# Reshaping a nanobody against the putative HNH nuclease YajD

The target, YajD from Bacillota (possibly one domain of it): MKIVKAFYKTTRWLKKRERILRRDEYLCQECKRFGKSTTAQTVHHIHPLEDHPEYGYENWNLISLCNPCHGSMHDRTTDELTEIGKRWKERASPPLVENSN

The starting nanobody: EVQLVESGGGLVQPGGSLRLSCAASGVTFSNYEMGWFRQAPGKGREFVATHLLRGGISRTNYADSVKGRFTISRDNAGNSVYLQMNSLRAEDTAVYYCLFQVFSPGEEGRFYDYWGQGTQVTVSS

This is the structural model for those sequences.
């Protein structure tokens, strides 16, 4: 989608990206689940931006990843979430109405 | 302050069974994932099985290598998860680590990870 490319160049996104990297201590969150400390290189939308643009700036929908782990979230041919990507999507949800989270 | 108590590891013959337990104490959450990762000597830590609780709905995920042999279950009351391991094989030998991950979608949107110390499972004649 052409709109997705422009999203990543906005000042708003660049500031959000840096905030998420700092939140995650610049560590890949997937590697962290396996006990590894790997420097993050990108910020990933757990629920893809093209499916849920309304989640595009939500902290809970964003995680820092190293490039190999980022590459493992989507199948390069189909652009569908891999099993790893689907597992992150299952773990992350929008905040529920009060008294749920 | 979250404490994980692991139990159930040990030595077992091939084809045998073990049941691992992991309990998270000190907190109650409505959204969390609990489960098991394992690390064999000289190898990286790998995913085994997880149980996700989200909004009162639960889901399980298994590594392909354990599907049909391992079953993960949850204690409805106690933030506890169990791994029933049947038809054990030599390649299941590893230290099994409990993971408890809490998703807090509020202001920071953070995942908080807690790990157990690990329990040894050895499958040997």
């Amino acid at each position: 989608m052409k709109i997705v490319k422009a999203f990543y160049k906005t000042t708003r996104w660049l500031k959000k990206r840096e905030r998420i990297l700092r939140r995650d201590e610049y560590l890949c969150q997937e590697c962290k689940r396996f006990g590894k400390s790997t420097t993050a290189q990108t910020v990933h939308h757990i629920h893809p931006l093209e499916d849920h643009p309304e989640y595009g700036y939500e902290n809970w929908n964003l995680i820092s990843l190293c490039n190999p782990c980022h590459g493992s979230m989507h199948d390069r041919t189909t652009d569908e979430l891999t099993e790893i990507g689907k597992r992150w999507k299952e773990r992350a949800s929008p905040p529920l109405v009060e008294n749920s989270n | 302050e979250v404490q994980l108590v692991e139990s159930g590891g040990g030595l077992v013959q091939p084809g045998g069974s073990l049941r691992l337990s992991c309990a998270a104490s000190g907190v109650t959450f409505s959204n969390y994932e609990m489960g098991w990762f394992r690390q064999a000597p000289g190898k990286g830590r790998e995913f085994v099985a997880t149980h996700l609780l989200r909004g009162g709905i639960s889901r399980t995920n298994y590594a392909d290598s354990v599907k049909g042999r391992f079953t993960i279950s949850r204690d409805n009351a106690g933030n506890s998860v169990y791994l029933q391991m049947n038809s054990l094989r030599a390649e299941d030998t590893a230290v099994y680590y409990c993971l408890f991950q809490v998703f807090s979608p509020g202001e920071e949107g953070r995942f908080y990870d807690y790990w157990g110390q690990g329990t040894q499972v050895t499958v040997s004649s």

The site is rich in positive charge: the target's helices present Arg19, Arg23, Lys32, Arg33, Arg87 and Arg91, alongside Glu90 and the hydrophobic Phe34, Trp60 and Trp88. The binder meets it with all three binding loops (CDR1 to CDR3) and part of its framework.

The structures and binding effects here, however plausible, are computed rather than measured. Residues are numbered sequentially along each chain, not by an antibody scheme. All substitutions are in the binder, and each variant is compared with the parent sequence, the best design so far.

## 1. Positions 59 and 103

What follows from Arg59→Asn in CDR2 together with Phe103→Trp in CDR3?

The variant is predicted to bind far better and becomes the parent sequence. Binder Asn59 gives up arginine's salt bridge with target Glu90. Trp103 keeps the packing against target Trp60 and Ala92, and its backbone hydrogen-bonds to target Asn99. A larger ring may fit better, or shedding positive charge near target Arg87 may help; the pair cannot be separated.

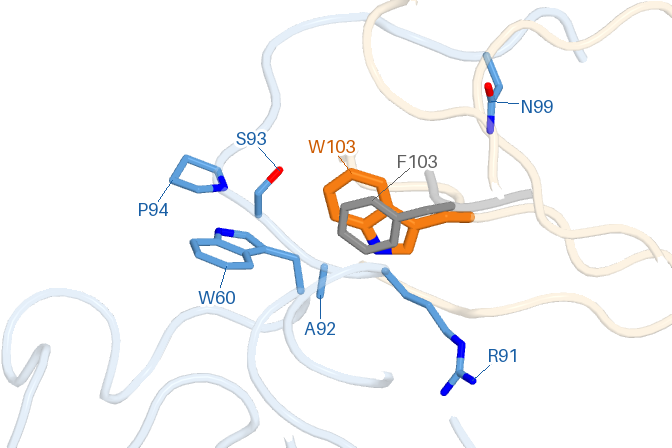
Phe103→Trp near target Trp60, Ala92 and Asn99, with the old side chain gray, the new one orange and target residues blue. In every panel, a dashed line is a polar contact in that particular model; only those that persist from model to model count as bonds in the text.

## 2. Positions 55 and 107

How does Gly55→Tyr in CDR2 fare with Glu107→Asp in CDR3?

The calculation favors the pair, and both are carried forward. Where glycine had no stable contact, Tyr55 rests on target Pro95 and Leu96 and hydrogen-bonds to the latter's backbone. Asp107 loses a backbone hydrogen bond to target Asn59. The added surface at 55 plausibly helps, though neither substitution is isolated.

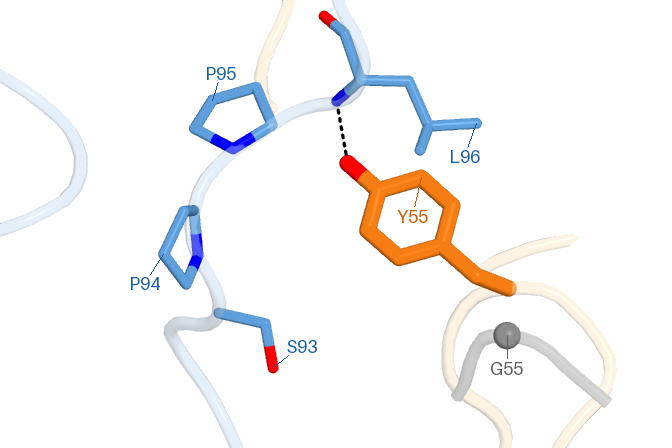
Gly55→Tyr beside target Pro95 and Leu96.

## 3. Positions 33 and 99

What happens with Glu33→Tyr in CDR1 and Leu99→Glu in CDR3?

They are predicted to be very damaging, with no reliable pose to inspect. In the parent sequence, Glu33 forms salt bridges with target Arg33 and Arg91, while Leu99 just grazes that Arg33. Losing both bridges is a likely cause, but Glu99 may contribute.

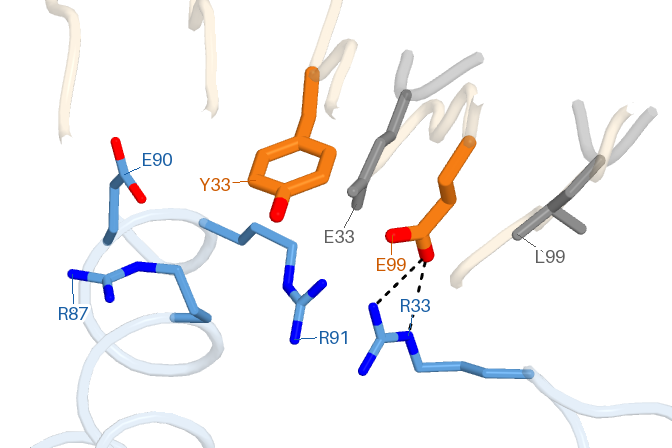
Glu33→Tyr and Leu99→Glu with target Arg33 and Arg91.

## 4. Position 55

What does Tyr55→Lys do on its own?

It is predicted to be tolerated, with about equal binding, and tyrosine stays. Lysine trades the contacts with target Pro95 and Leu96 for a hydrogen bond to the backbone of target Pro94. This loop apparently does not require an aromatic partner.

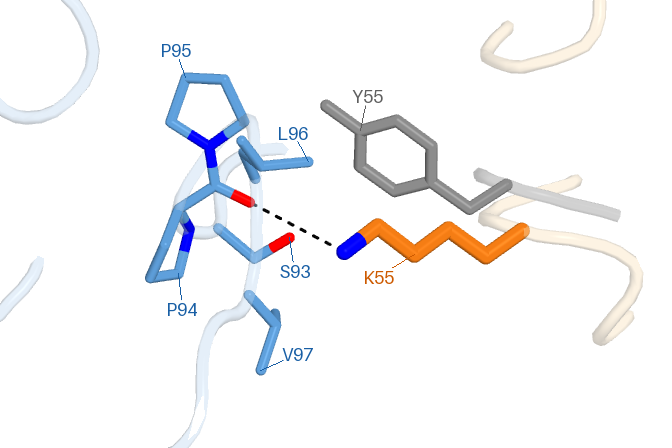
Tyr55→Lys beside target Pro94, Pro95 and Leu96.

## 5. Positions 105 and 110

How does CDR3 respond to Pro105→Leu and Arg110→Asn?

The calculation strongly disfavors the variant. Leu105 loses proline's packing on target Pro95. The shorter Asn110 still touches target Arg23 but no longer hydrogen-bonds to its backbone. Either loss could loosen the loop's hold.

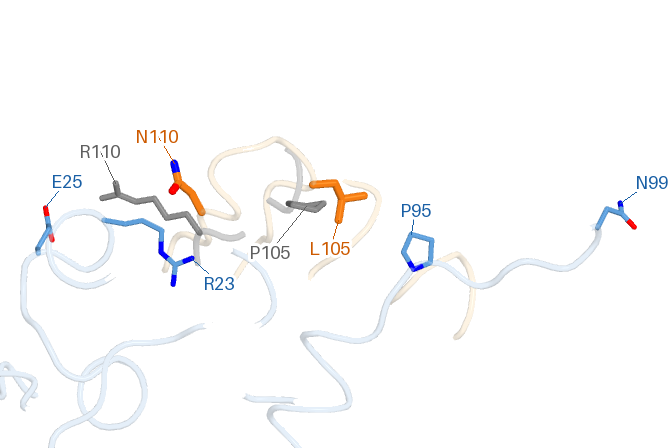
Arg110→Asn and Pro105→Leu near target Arg23 and Pro95.

## 6. Positions 108 and 113

What comes of Glu108→Thr with Asp113→Gln, both in CDR3?

The variant is predicted to bind much worse. Glu108 formed a salt bridge with target Arg19 and a backbone hydrogen bond to target Arg23; threonine keeps neither. Gln113 adds a hydrogen bond to the backbone of target Lys32, but the pose shifts. Removing two acids probably suits this basic surface poorly.

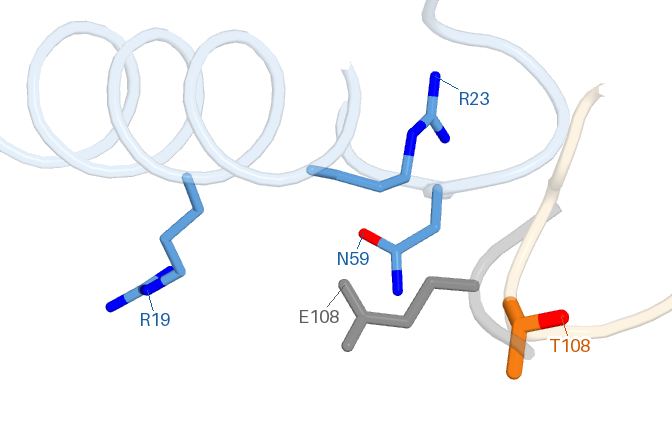
Glu108→Thr near target Arg19, Arg23 and Asn59.

## 7. Positions 101 and 106

What is the effect of Gln101→Trp and Gly106→His in CDR3?

The pair is predicted to be severely damaging. Trp101 lies against target Arg33 and Arg91 but sacrifices glutamine's hydrogen bond to the former. His106 merely brushes target Pro95. The lost bond may matter, as may the backbone freedom that glycine allowed.

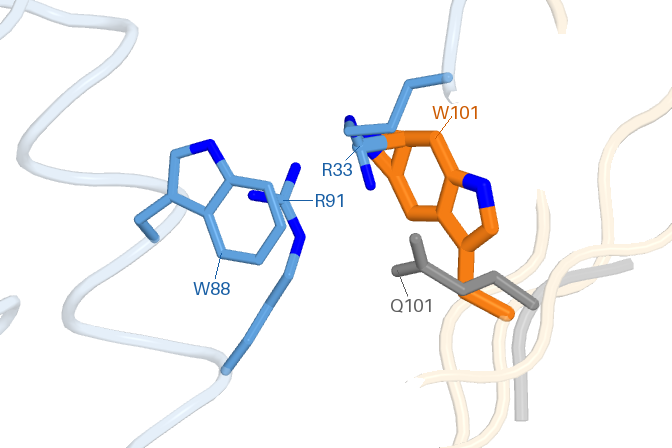
Gln101→Trp near target Arg33, Trp88 and Arg91.

## 8. Position 105

How does Pro105→Arg fare alone?

It is predicted to bind worse. Arginine keeps the packing on target Pro95 and adds target Trp60, so the contacts do not explain the decline. Proline's rigid ring may help hold CDR3 in shape.

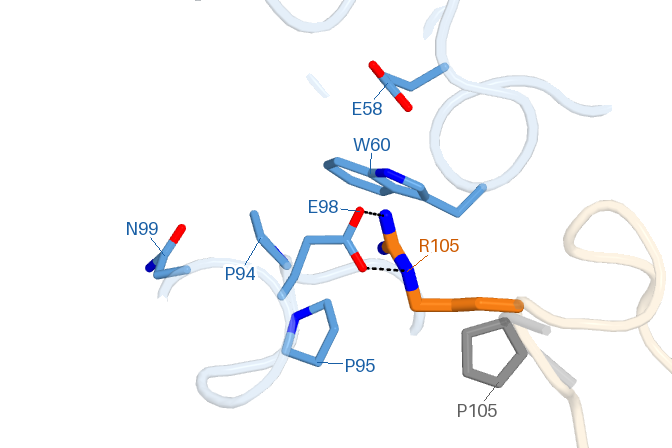
Pro105→Arg near target Trp60 and Pro95.

## 9. Positions 108 and 113

What if Glu108→Arg is combined with Asp113→Arg?

The variant is heavily disfavored by the calculation. The salt bridge from 108 to target Arg19 disappears and the pose moves, although Arg113 hydrogen-bonds to the backbone of target Lys32. Two charge reversals facing a positive surface probably bring repulsion.

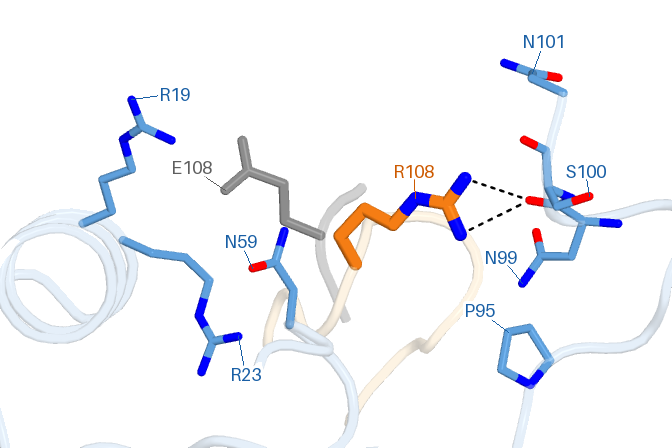
Glu108→Arg near target Arg19, Arg23 and Asn59.

## 10. Positions 108 and 110

Where do Glu108→Val and Arg110→Asp lead?

Binding is predicted to be far worse, and the pose is too uncertain to read. Valine cannot form a salt bridge with target Arg19, and aspartate cannot donate arginine's hydrogen bond to the backbone of target Arg23. CDR3 may thus lose two neighboring anchors.

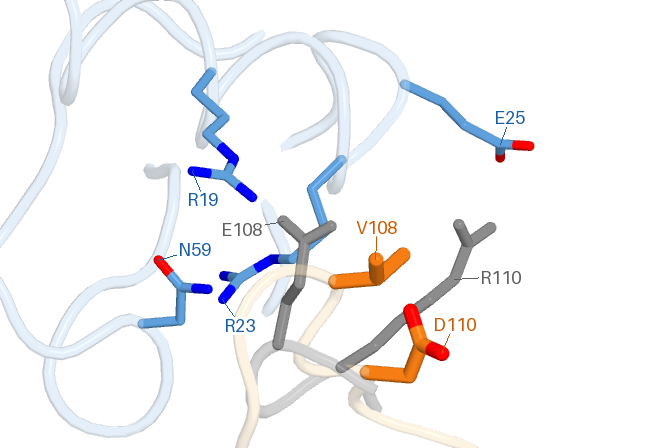
Glu108→Val and Arg110→Asp with target Arg19 and Arg23.

## 11. Positions 33 and 55

What do Glu33→Leu and Tyr55→Arg do together?

The calculation strongly disfavors them and finds no trustworthy pose. Leucine cannot pair with the charges of target Arg33 and Arg91. Since lysine was tolerated at 55, losing Glu33 is the likelier cause, though Arg55 is untested alone.

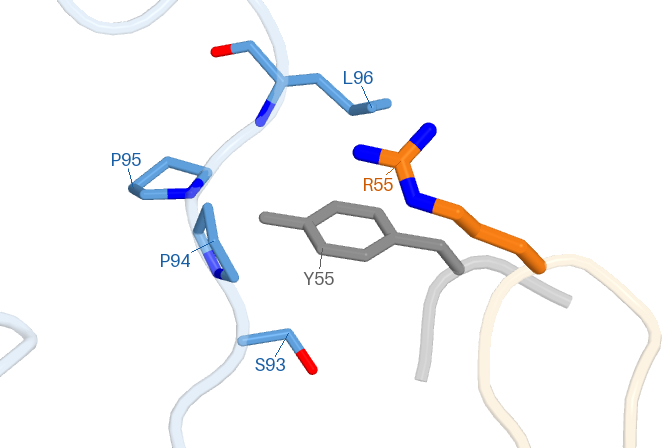
Tyr55→Arg, laid onto the parent's pose, near target Pro95 and Leu96.

## 12. Positions 50 and 108

How does Thr50→Arg in CDR2 fare with Glu108→Asp?

This variant is predicted to bind much worse. Unlike threonine, Arg50 reaches the target, forming a salt bridge with its Glu90 but approaching its positive Arg87 and Arg91. Asp108 keeps the negative charge yet loses the bridge to target Arg19, presumably because it is one carbon shorter.

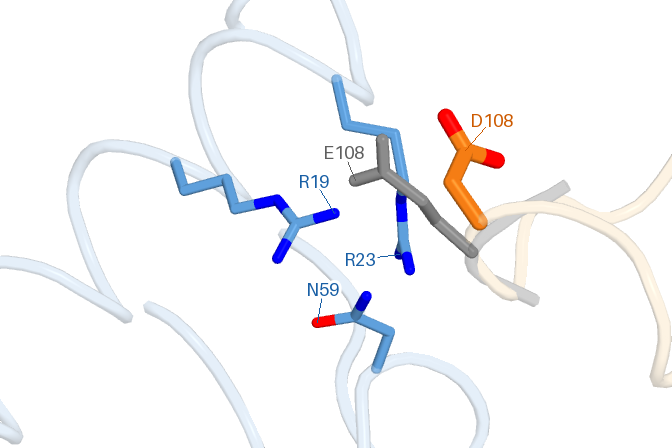
Glu108→Asp near target Arg19, Arg23 and Asn59.

## 13. Positions 50 and 111

What results from Thr50→Ala with Phe111→Tyr in CDR3?

The pair is predicted to be highly damaging. Tyr111 still packs against target Ile63 and Trp88 but loses target Arg91, and neither residue at 50 makes a stable target contact. Such small differences hardly explain the drop. The hydroxyl may suit this hydrophobic pocket poorly, or Thr50 may support the binder's fold.

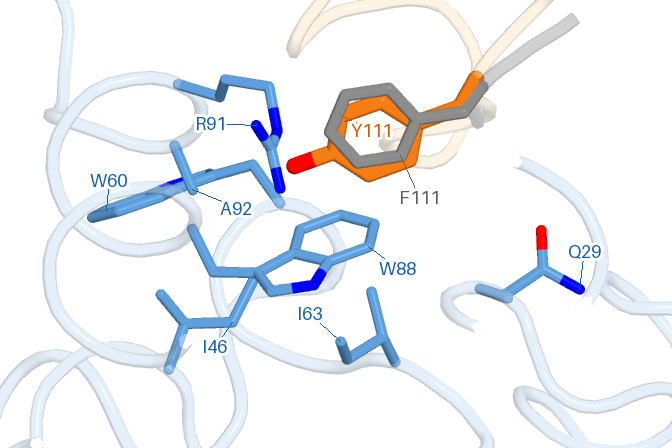
Phe111→Tyr among target Ile63, Trp88 and Arg91.

## 14. Positions 105 and 108

What happens when Pro105→Tyr accompanies Glu108→Asp?

The calculation disfavors the combination. Tyr105 adds packing on target Trp60 and Pro94 and a hydrogen bond to the backbone of target Ser93, while Asp108 again misses target Arg19. The decline is milder than in variant 12, suggesting that Arg50 carried its own cost or that Tyr105 partly compensates.

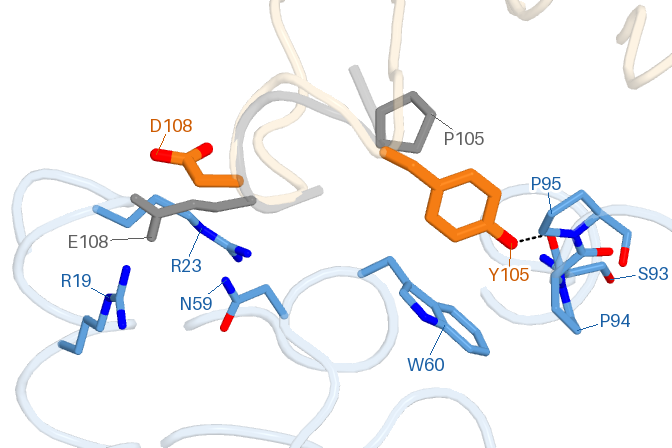
Pro105→Tyr and Glu108→Asp with target Arg19, Trp60, Ser93 and Pro95.

## 15. Position 113

What does Asp113→Tyr do by itself?

It is predicted to be advantageous and joins the parent sequence. Aspartate only rested against target Lys32. Tyrosine spans the target's Gln29, Lys32 and Arg33, hydrogen-bonding to both the side chain and backbone of Gln29. A broad ring with a polar tip seems to suit these long side chains better than a short acid.

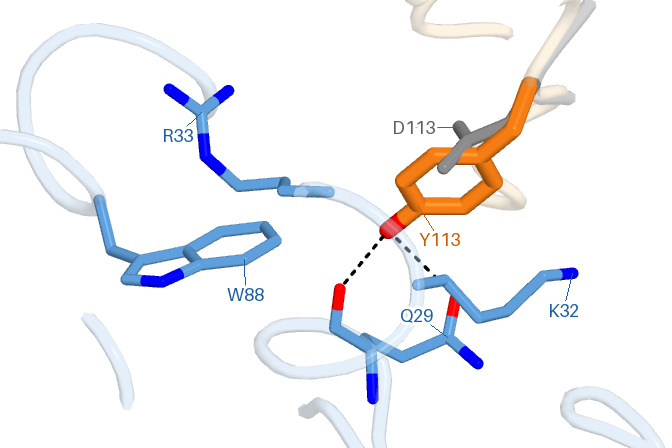
Asp113→Tyr beside target Gln29, Lys32 and Arg33.

## 16. Positions 110 and 113

How do Arg110→Tyr and Tyr113→Leu compare with the parent sequence?

They are predicted to bind far worse. Tyr110 touches target Arg23 without the hydrogen bond to its backbone. Leu113 retains only target Lys32, losing both bonds to target Gln29. Packing alone apparently cannot replace these polar contacts.

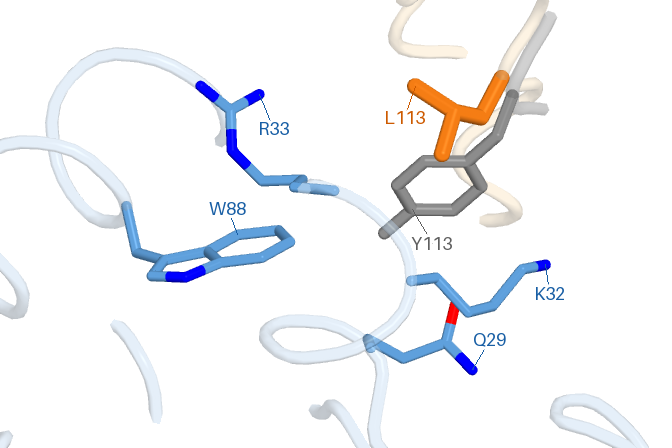
Tyr113→Leu beside target Gln29, Lys32 and Arg33.

## 17. Positions 55 and 111

What is the result of Tyr55→Leu with Phe111→Glu?

The calculation strongly disfavors this variant. Leu55 rests on target Pro95 instead of Leu96. Glu111 keeps target Trp88 but loses target Ile63 and Arg91. A charge in the hydrophobic pocket is the likelier problem, given the earlier tolerance at 55.

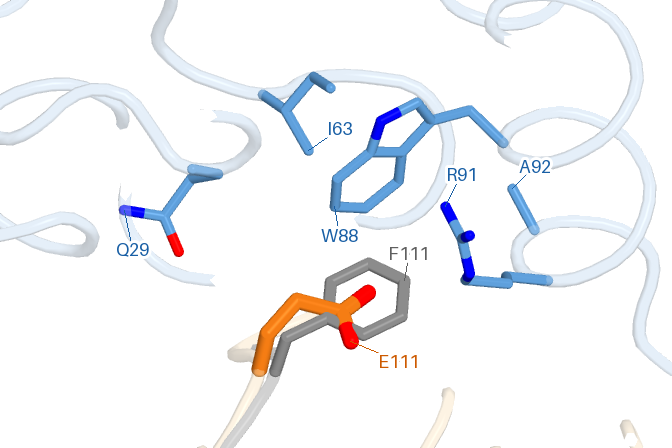
Phe111→Glu among target Ile63, Trp88 and Arg91.

## The best design

Variant 15 is best overall, carrying Gly55→Tyr, Arg59→Asn, Phe103→Trp, Glu107→Asp and Asp113→Tyr. It is predicted to bind far better than the starting nanobody, with a confidently modelled interface.

Its sequence: EVQLVESGGGLVQPGGSLRLSCAASGVTFSNYEMGWFRQAPGKGREFVATHLLRYGISNTNYADSVKGRFTISRDNAGNSVYLQMNSLRAEDTAVYYCLFQVWSPGDEGRFYYYWGQGTQVTVSS

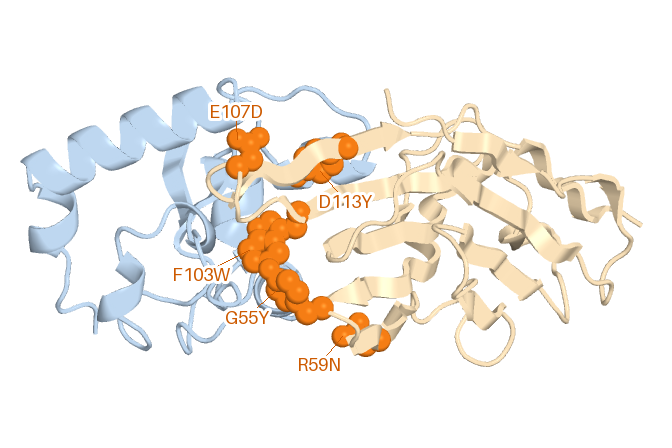
The final complex, with the target pale blue, the binder pale orange and the side chains that differ from the start as orange spheres.

## What this target wants from a binder

The predictions favor well-placed acids: Glu33 against target Arg33 and Arg91, and Glu108, with its full length, against target Arg19. They favor hydrogen-bond donors in Gln101, facing target Arg33, and Arg110, facing the backbone of target Arg23. These positions were changed only in pairs, so their individual importance is inferred.

For packing, the predictions favor Phe111 against target Ile63 and Trp88, Pro105 on target Pro95, and Trp103 near target Ala92, a gain shared with binder Asn59. The clearest single improvement is Tyr113, which combines packing with hydrogen bonds to target Gln29. Position 55 accepts tyrosine or lysine. The binder's framework residues Phe37, Arg45 and Trp115 cover target Phe34 throughout the best design's interface, but were never varied.

The calculations argue against removing either glutamate, making 111 more polar, replacing Pro105, or adding positive charge beside the target's arginines. More contacts alone do not ensure better predicted binding.